The target was the host attachment protein from Xanthomonadales.

Target sequence: MTRSWILAANGTRARLFAEDGSDLPVEVACFTNPDGHAPGRGMHADRLPRSQESANSARHAIEPHMNDRDKSQQAFARLLCDALDAGLQARHFDELVLLAPPRFLGLLHARLGKALKRQLSCEIGHDLTALGPGQLGERLAARRRMSSAPAHRNP

Starting minibinder sequence: MTERYEITKLDGSKIRAELRPDGELLVYTSRGDVVPRRLRDAEDPFDELLRLARSVEPDAVRIAPL

All structures and binding outcomes described here were predicted by computer, and none was measured.

The first design combined Asp44Met and Phe46Met. The binder's loop residue Asp44 had no steady partner, while Phe46, in its first helix, lay against target strand residues Glu27 through Cys30. The predicted effect of the swaps was to strengthen binding. Met44 reached the target's Arg15 and Ala130, Met46 kept Glu27 and Val28, and binder Ile63 gained packing against target Cys30. The added loop contact probably helped, though neither swap was tested alone. This design became the baseline.

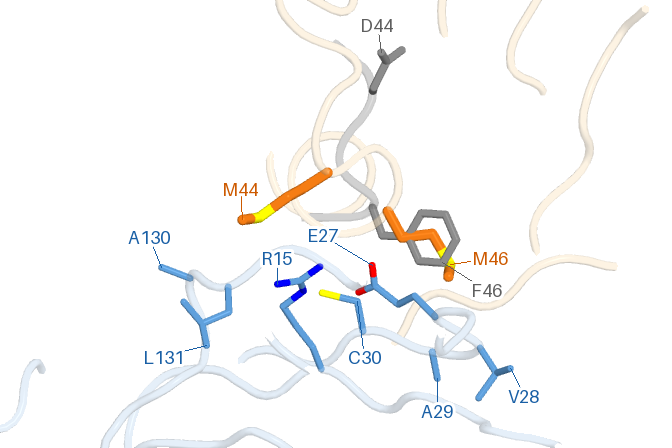
Asp44Met and Phe46Met near target Arg15, Glu27 to Cys30 and Ala130, with old side chains gray, new ones orange and target residues blue. These views use one predicted model apiece and draw its polar contacts as dashes; the text goes by what most predictions agree on, which may be fewer bonds.

Met44Glu and Ile63His altered that loop contact and a residue of the binder's fifth strand whose backbone hydrogen-bonded to target Cys30. Predicted affinity stood far below the baseline's. The binder could not be placed reliably, perhaps because polar groups had replaced two nonpolar contacts.

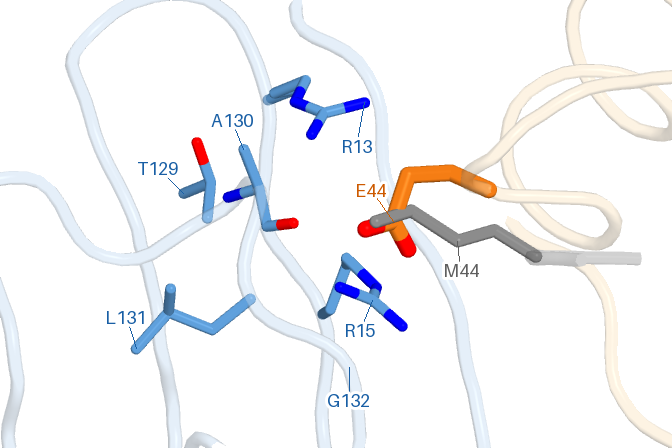
Met44Glu, laid onto the baseline pose, near target Arg15 and Ala130.

Arg62Ile and Ile63Thr changed neighboring strand residues that touched target Phe31 and Cys30, respectively. As a result, much of the computed affinity was lost. No dependable complex emerged, so it remained unclear which swap did the harm.

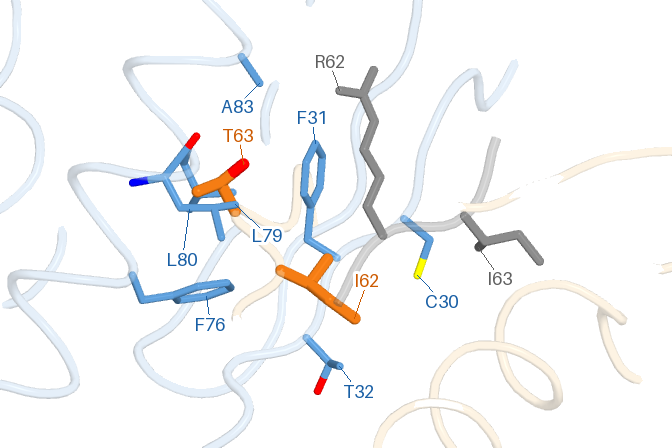
Arg62Ile and Ile63Thr, laid onto the baseline pose, near target Cys30, Phe31 and Thr32.

Asp41Arg, at a loop position without steady target contact, accompanied Met46Phe, which replaced the methionine beside target Glu27 and Val28. Grafting these onto the baseline loosened its modelled grip. Arg41 found no partner. Phe46 regained target Ala29 and Cys30, but binder Met44 lost Arg15 and Ala130, and binder Asp47 lost its packing against Cys30. The rigid ring may have gained contacts at its neighbors' expense.

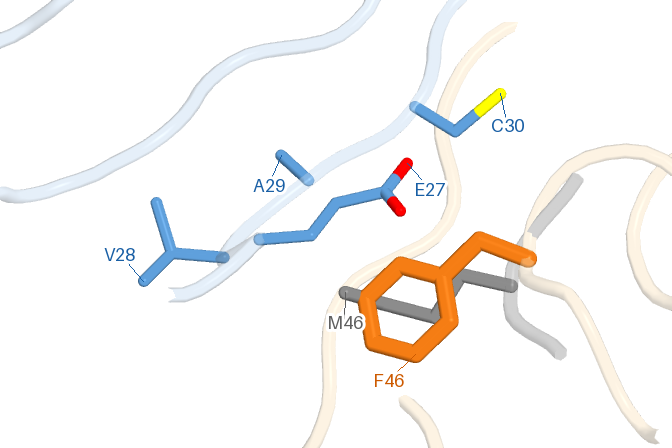
Met46Phe beside target Glu27 to Cys30.

Leu10Val, Met44Ile and Ala64Leu changed a loop contact with target Pro34, the loop contact with Arg15 and Ala130, and a strand contact with Ala29. In this design, predicted recognition of the target was much poorer. Val10 and Leu64 kept their partners, but Ile44 kept neither, suggesting that a shorter, branched side chain lacked methionine's reach.

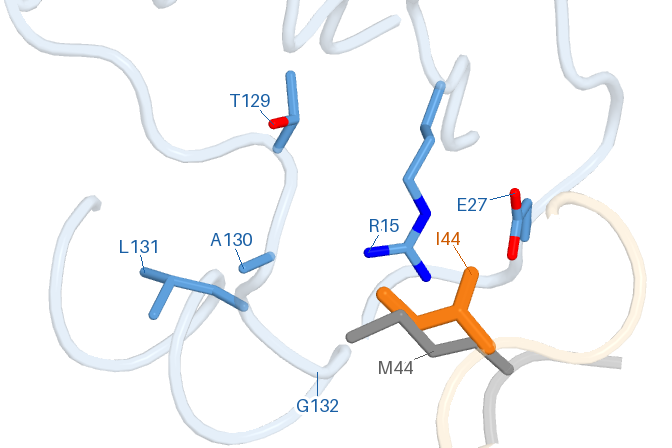
Met44Ile near target Arg15 and Ala130.

Met44Leu came with Arg54Lys in the helix and Pro65Glu in the fifth strand. The old residues touched target Arg15 and Ala130, Thr32, and Val28, respectively. Against the baseline, computed binding was judged worse. Leu44 held only Arg15, Lys54 still met Thr32, and Glu65 formed a backbone hydrogen bond with Val28. Losing Ala130 may have outweighed that new bond.

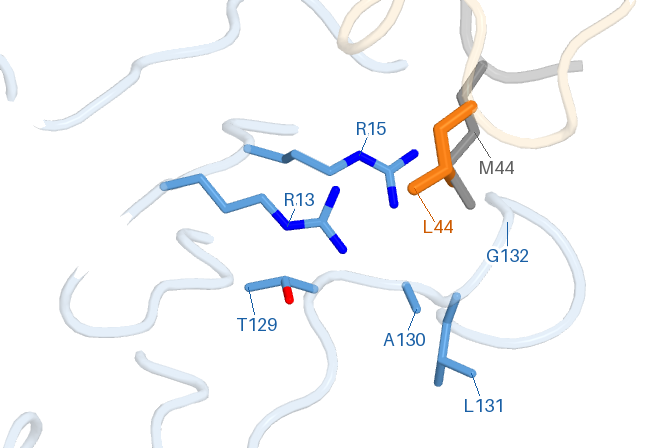
Met44Leu near target Arg13, Arg15 and Ala130.

Met46Arg changed the helix contact with target Glu27 and Val28, while Val61Lys changed a strand residue that hydrogen-bonded to the backbone of target Thr32 and nestled against Pro34 and Leu79. What the pair did to predicted binding was weaken it greatly. The binder's placement became uncertain, plausibly because partly burying two charges was costly.

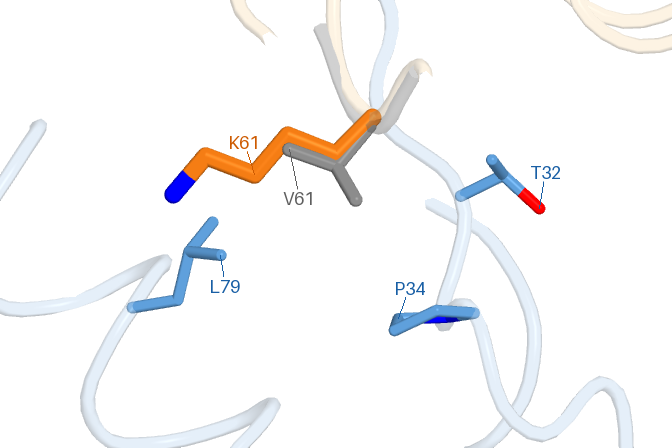
Val61Lys, laid onto the baseline pose, near target Thr32, Pro34 and Leu79.

Leu10Gly and Met46Glu replaced the leucine on target Pro34 and the methionine on Glu27 and Val28. Expected affinity fell far below that of the baseline, with no trustworthy bound structure. Glycine offers no side chain for packing, and Glu46 may have been repelled by target Glu27.

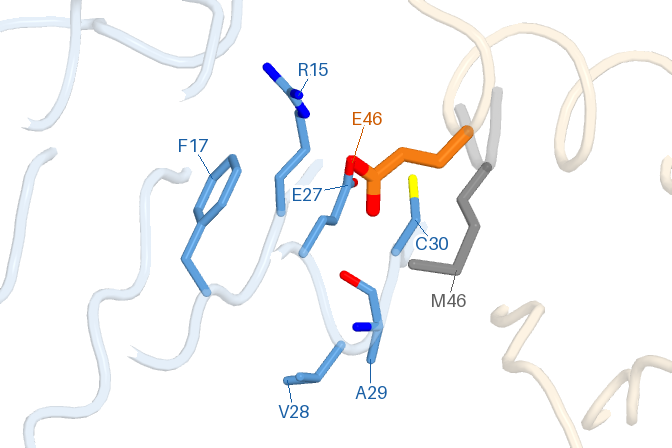
Met46Glu, laid onto the baseline pose, near target Arg15, Glu27 and Val28.

Arg51Val changed a helix residue with no lasting target contact, and Arg62Asn changed the strand residue lying on target Phe31. Predicted affinity was lost as a result. Val51 made no steady contact and Asn62 still met Phe31, but binder Met44 left target Arg15 and Ala130, and binder Asp47 left Cys30. These distant losses suggested that the binder had shifted.

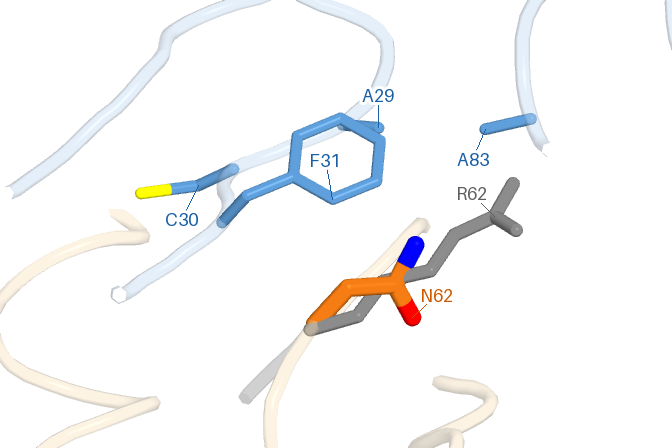
Arg62Asn near target Phe31 and Ala83.

Met46Val and Arg54Tyr altered two helix residues, the first touching target Glu27 and Val28 and the second Thr32. Adding them to the baseline greatly loosened its predicted grip, and no reliable arrangement was found. Valine's short reach and poor fit in helices, or tyrosine's bulk, could have been responsible.

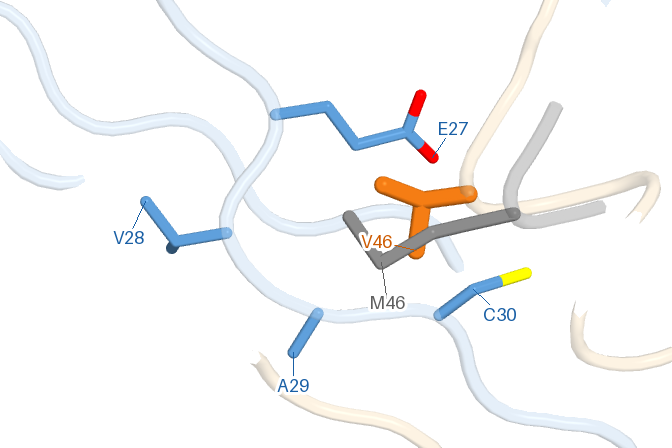
Met46Val beside target Glu27 to Cys30.

Leu50Phe replaced the helix residue spanning target Cys30, Phe31 and Thr32, while Arg54Met and Ala64Phe changed the contacts with Thr32 and Ala29. Modelled recognition was far poorer. The complex was too uncertain to read, though two new rings might have crowded the target strand.

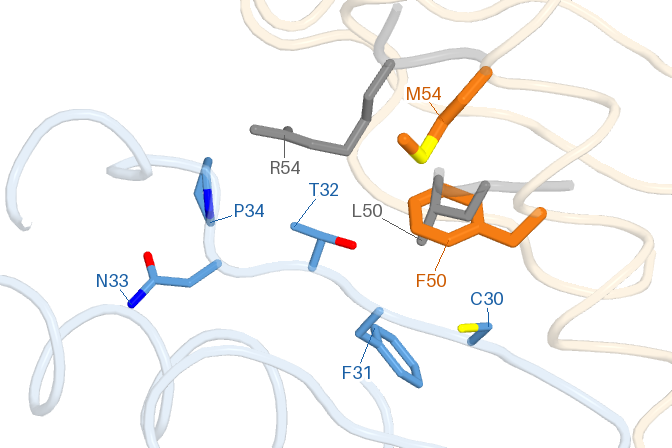
Leu50Phe and Arg54Met along target Cys30 to Pro34.

Val61Met and Arg62Thr changed the valine beside target Thr32, Pro34 and Leu79 and the arginine on Phe31. Compared with the baseline, binding was predicted to be far worse. Both new residues kept the same partners, so the contacts did not explain the drop.

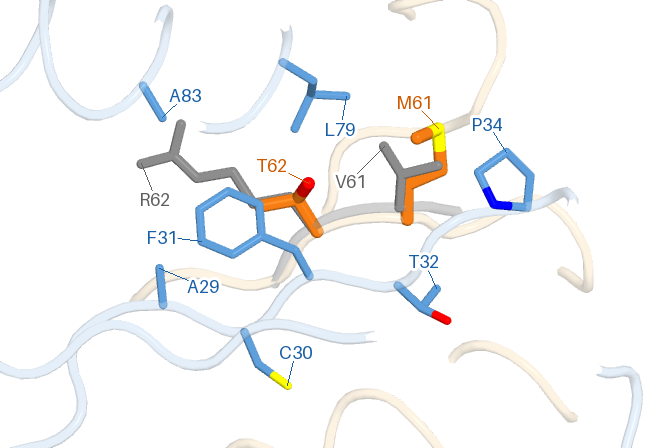
Val61Met and Arg62Thr near target Phe31, Thr32, Pro34 and Leu79.

Val61Ile and Arg62Gln revisited the same two strand residues and their target partners. The swaps left predicted binding about as it was. Their contacts persisted, and binder Met46 additionally reached target Cys30. Isoleucine probably preserved valine's branched, nonpolar shape, and glutamine some of arginine's long stem. The baseline was retained.

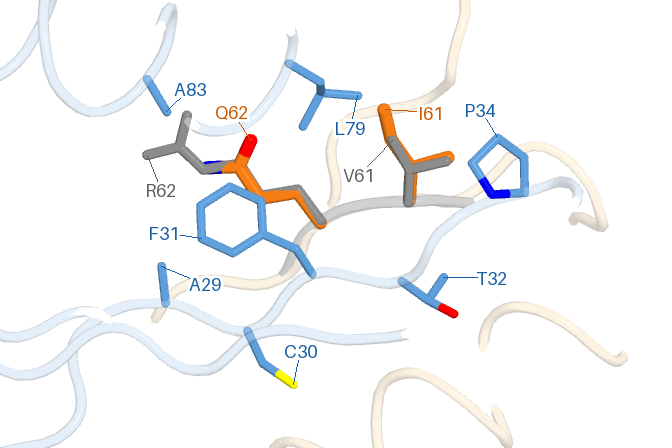
Val61Ile and Arg62Gln near target Phe31, Thr32, Pro34 and Leu79.

Leu10Arg, Val61Thr and Arg62Ser changed that pair again, along with the loop leucine on target Pro34. Computed affinity stood far below the baseline's. Arg10 traded Pro34 for a salt bridge with target Asp35, Ser62 stayed on Phe31, and binder Arg54 picked up Pro34. Thr61 kept its backbone bond but lost Pro34 and Leu79. The salt bridge apparently could not make up for the lost nonpolar packing.

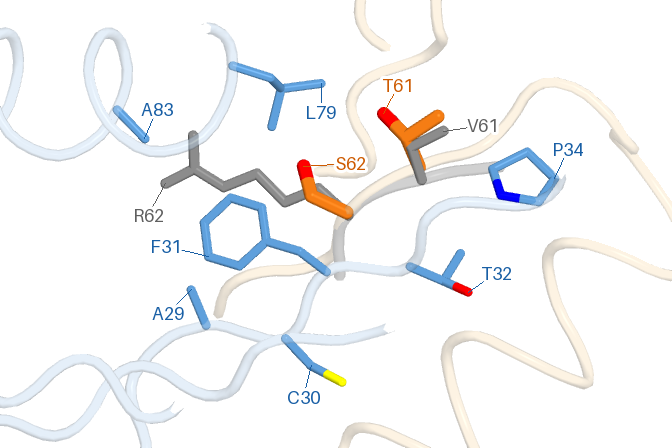
Val61Thr and Arg62Ser near target Phe31, Thr32, Pro34 and Leu79.

Met46Val, Leu50Tyr and Arg54Trp remade the helix face that covered target Glu27, Val28 and Cys30 through Thr32. A large loss of predicted affinity resulted. The binder had no well-defined position, possibly because the aromatic rings could not fit between helix and target.

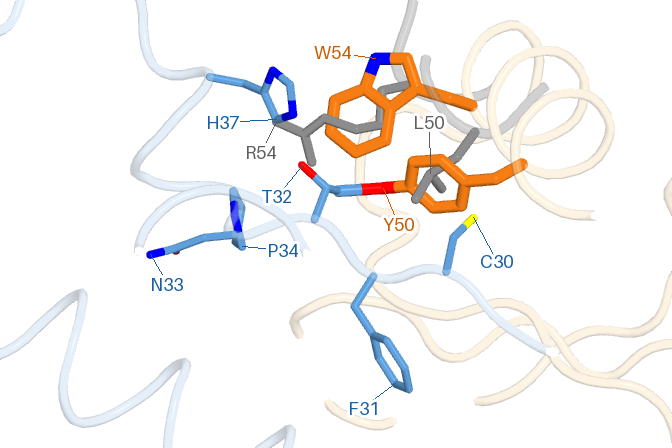
Leu50Tyr and Arg54Trp near target Cys30 to Pro34 and His37.

Val61Ala, Ile63Val and Ala64Gly shortened three strand residues, which touched target Thr32, Pro34 and Leu79, then Cys30, then Ala29. Grafted onto the baseline, they sharply loosened its modelled grip. No credible pose remained, perhaps because packing surface had shrunk and glycine had made the strand more flexible.

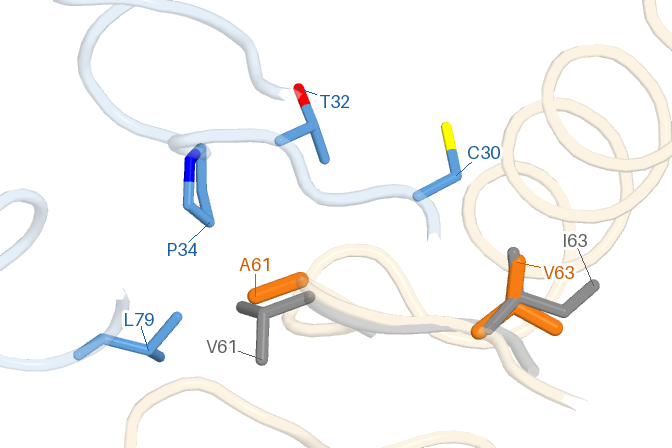
Val61Ala and Ile63Val near target Cys30, Thr32, Pro34 and Leu79.

Asp47Glu, Asp59Asn and Pro65Trp came together. In the helix, Asp47 formed a salt bridge with target Arg13 and touched Cys30. Loop residue Asp59 had no steady partner, and Pro65 rested on target Val28. In this design, predicted recognition was better. Glu47 kept both interactions and also lay against Arg13. Trp65 met target Val26 and formed a backbone hydrogen bond with Val28, while Asn59 stayed unengaged and binder Ile63 lost its packing against Cys30. The longer acid and the backbone NH that proline lacks may both have helped, although the same bond had appeared with Glu65 in a losing design. All three swaps entered the baseline.

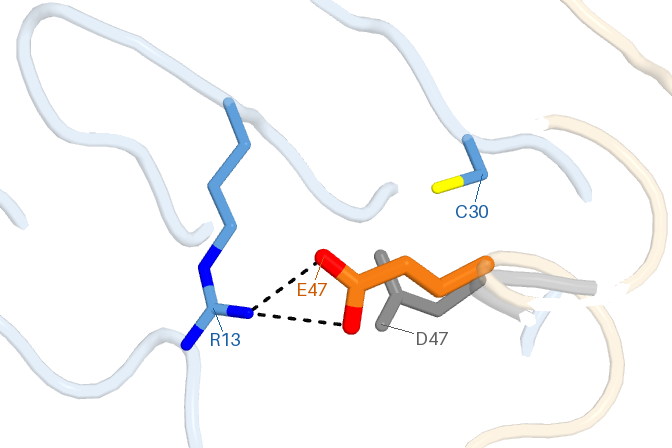
Asp47Glu beside target Arg13 and Cys30.

Leu25Met changed a third-strand residue without steady target contact, and Arg62Met replaced the arginine on target Phe31. Against the updated baseline, computed binding was judged better. Met25 remained unengaged and Met62 kept Phe31. Binder Trp65 gained packing against target Val28, while binder Ala64 lost Ala29. A long, uncharged chain plausibly suited the aromatic ring of Phe31, though an indirect effect of Met25 could not be excluded. Both swaps were kept.

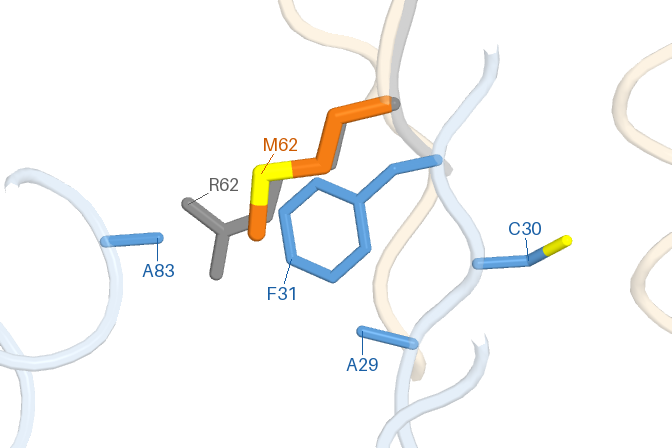
Arg62Met near target Phe31 and Ala83.

That design was the best overall and was predicted to bind far better than the start. It carried Leu25Met, Asp44Met, Phe46Met, Asp47Glu, Asp59Asn, Arg62Met and Pro65Trp.

Final sequence: MTERYEITKLDGSKIRAELRPDGEMLVYTSRGDVVPRRLRDAEMPMEELLRLARSVEPNAVMIAWL

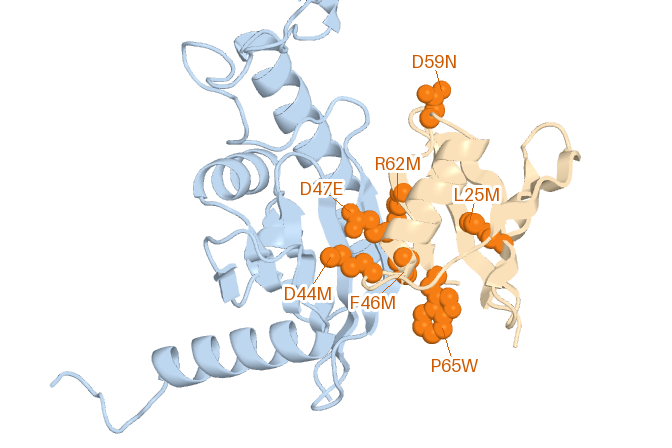
The final complex, with the target pale blue, the binder pale orange and side chains that differ from the start shown as orange spheres.

Because swaps always came in groups, the preferences at single positions remained inferences. The predictions favored a binder strand paired with the target's strand, through backbone hydrogen bonds from binder positions 61, 63 and 65 to target Thr32, Cys30 and Val28. Along it they favored valine or isoleucine at 61 against target Pro34 and Leu79, a long side chain such as methionine at 62 against Phe31, isoleucine at 63, alanine at 64 and tryptophan at 65. Beside that strand, they favored methionine at 44 reaching target Arg15 and Ala130, methionine at 46 over Glu27 and Val28, and glutamate at 47 paired with Arg13, with the binder's Leu10, Leu50 and Arg54 left in place. They disfavored designs with charges at 44, 46 or 61, branched side chains at 44 or 46, aromatic rings at 46, 50 or 54, or small or polar replacements for the nonpolar residues at 61 and 63.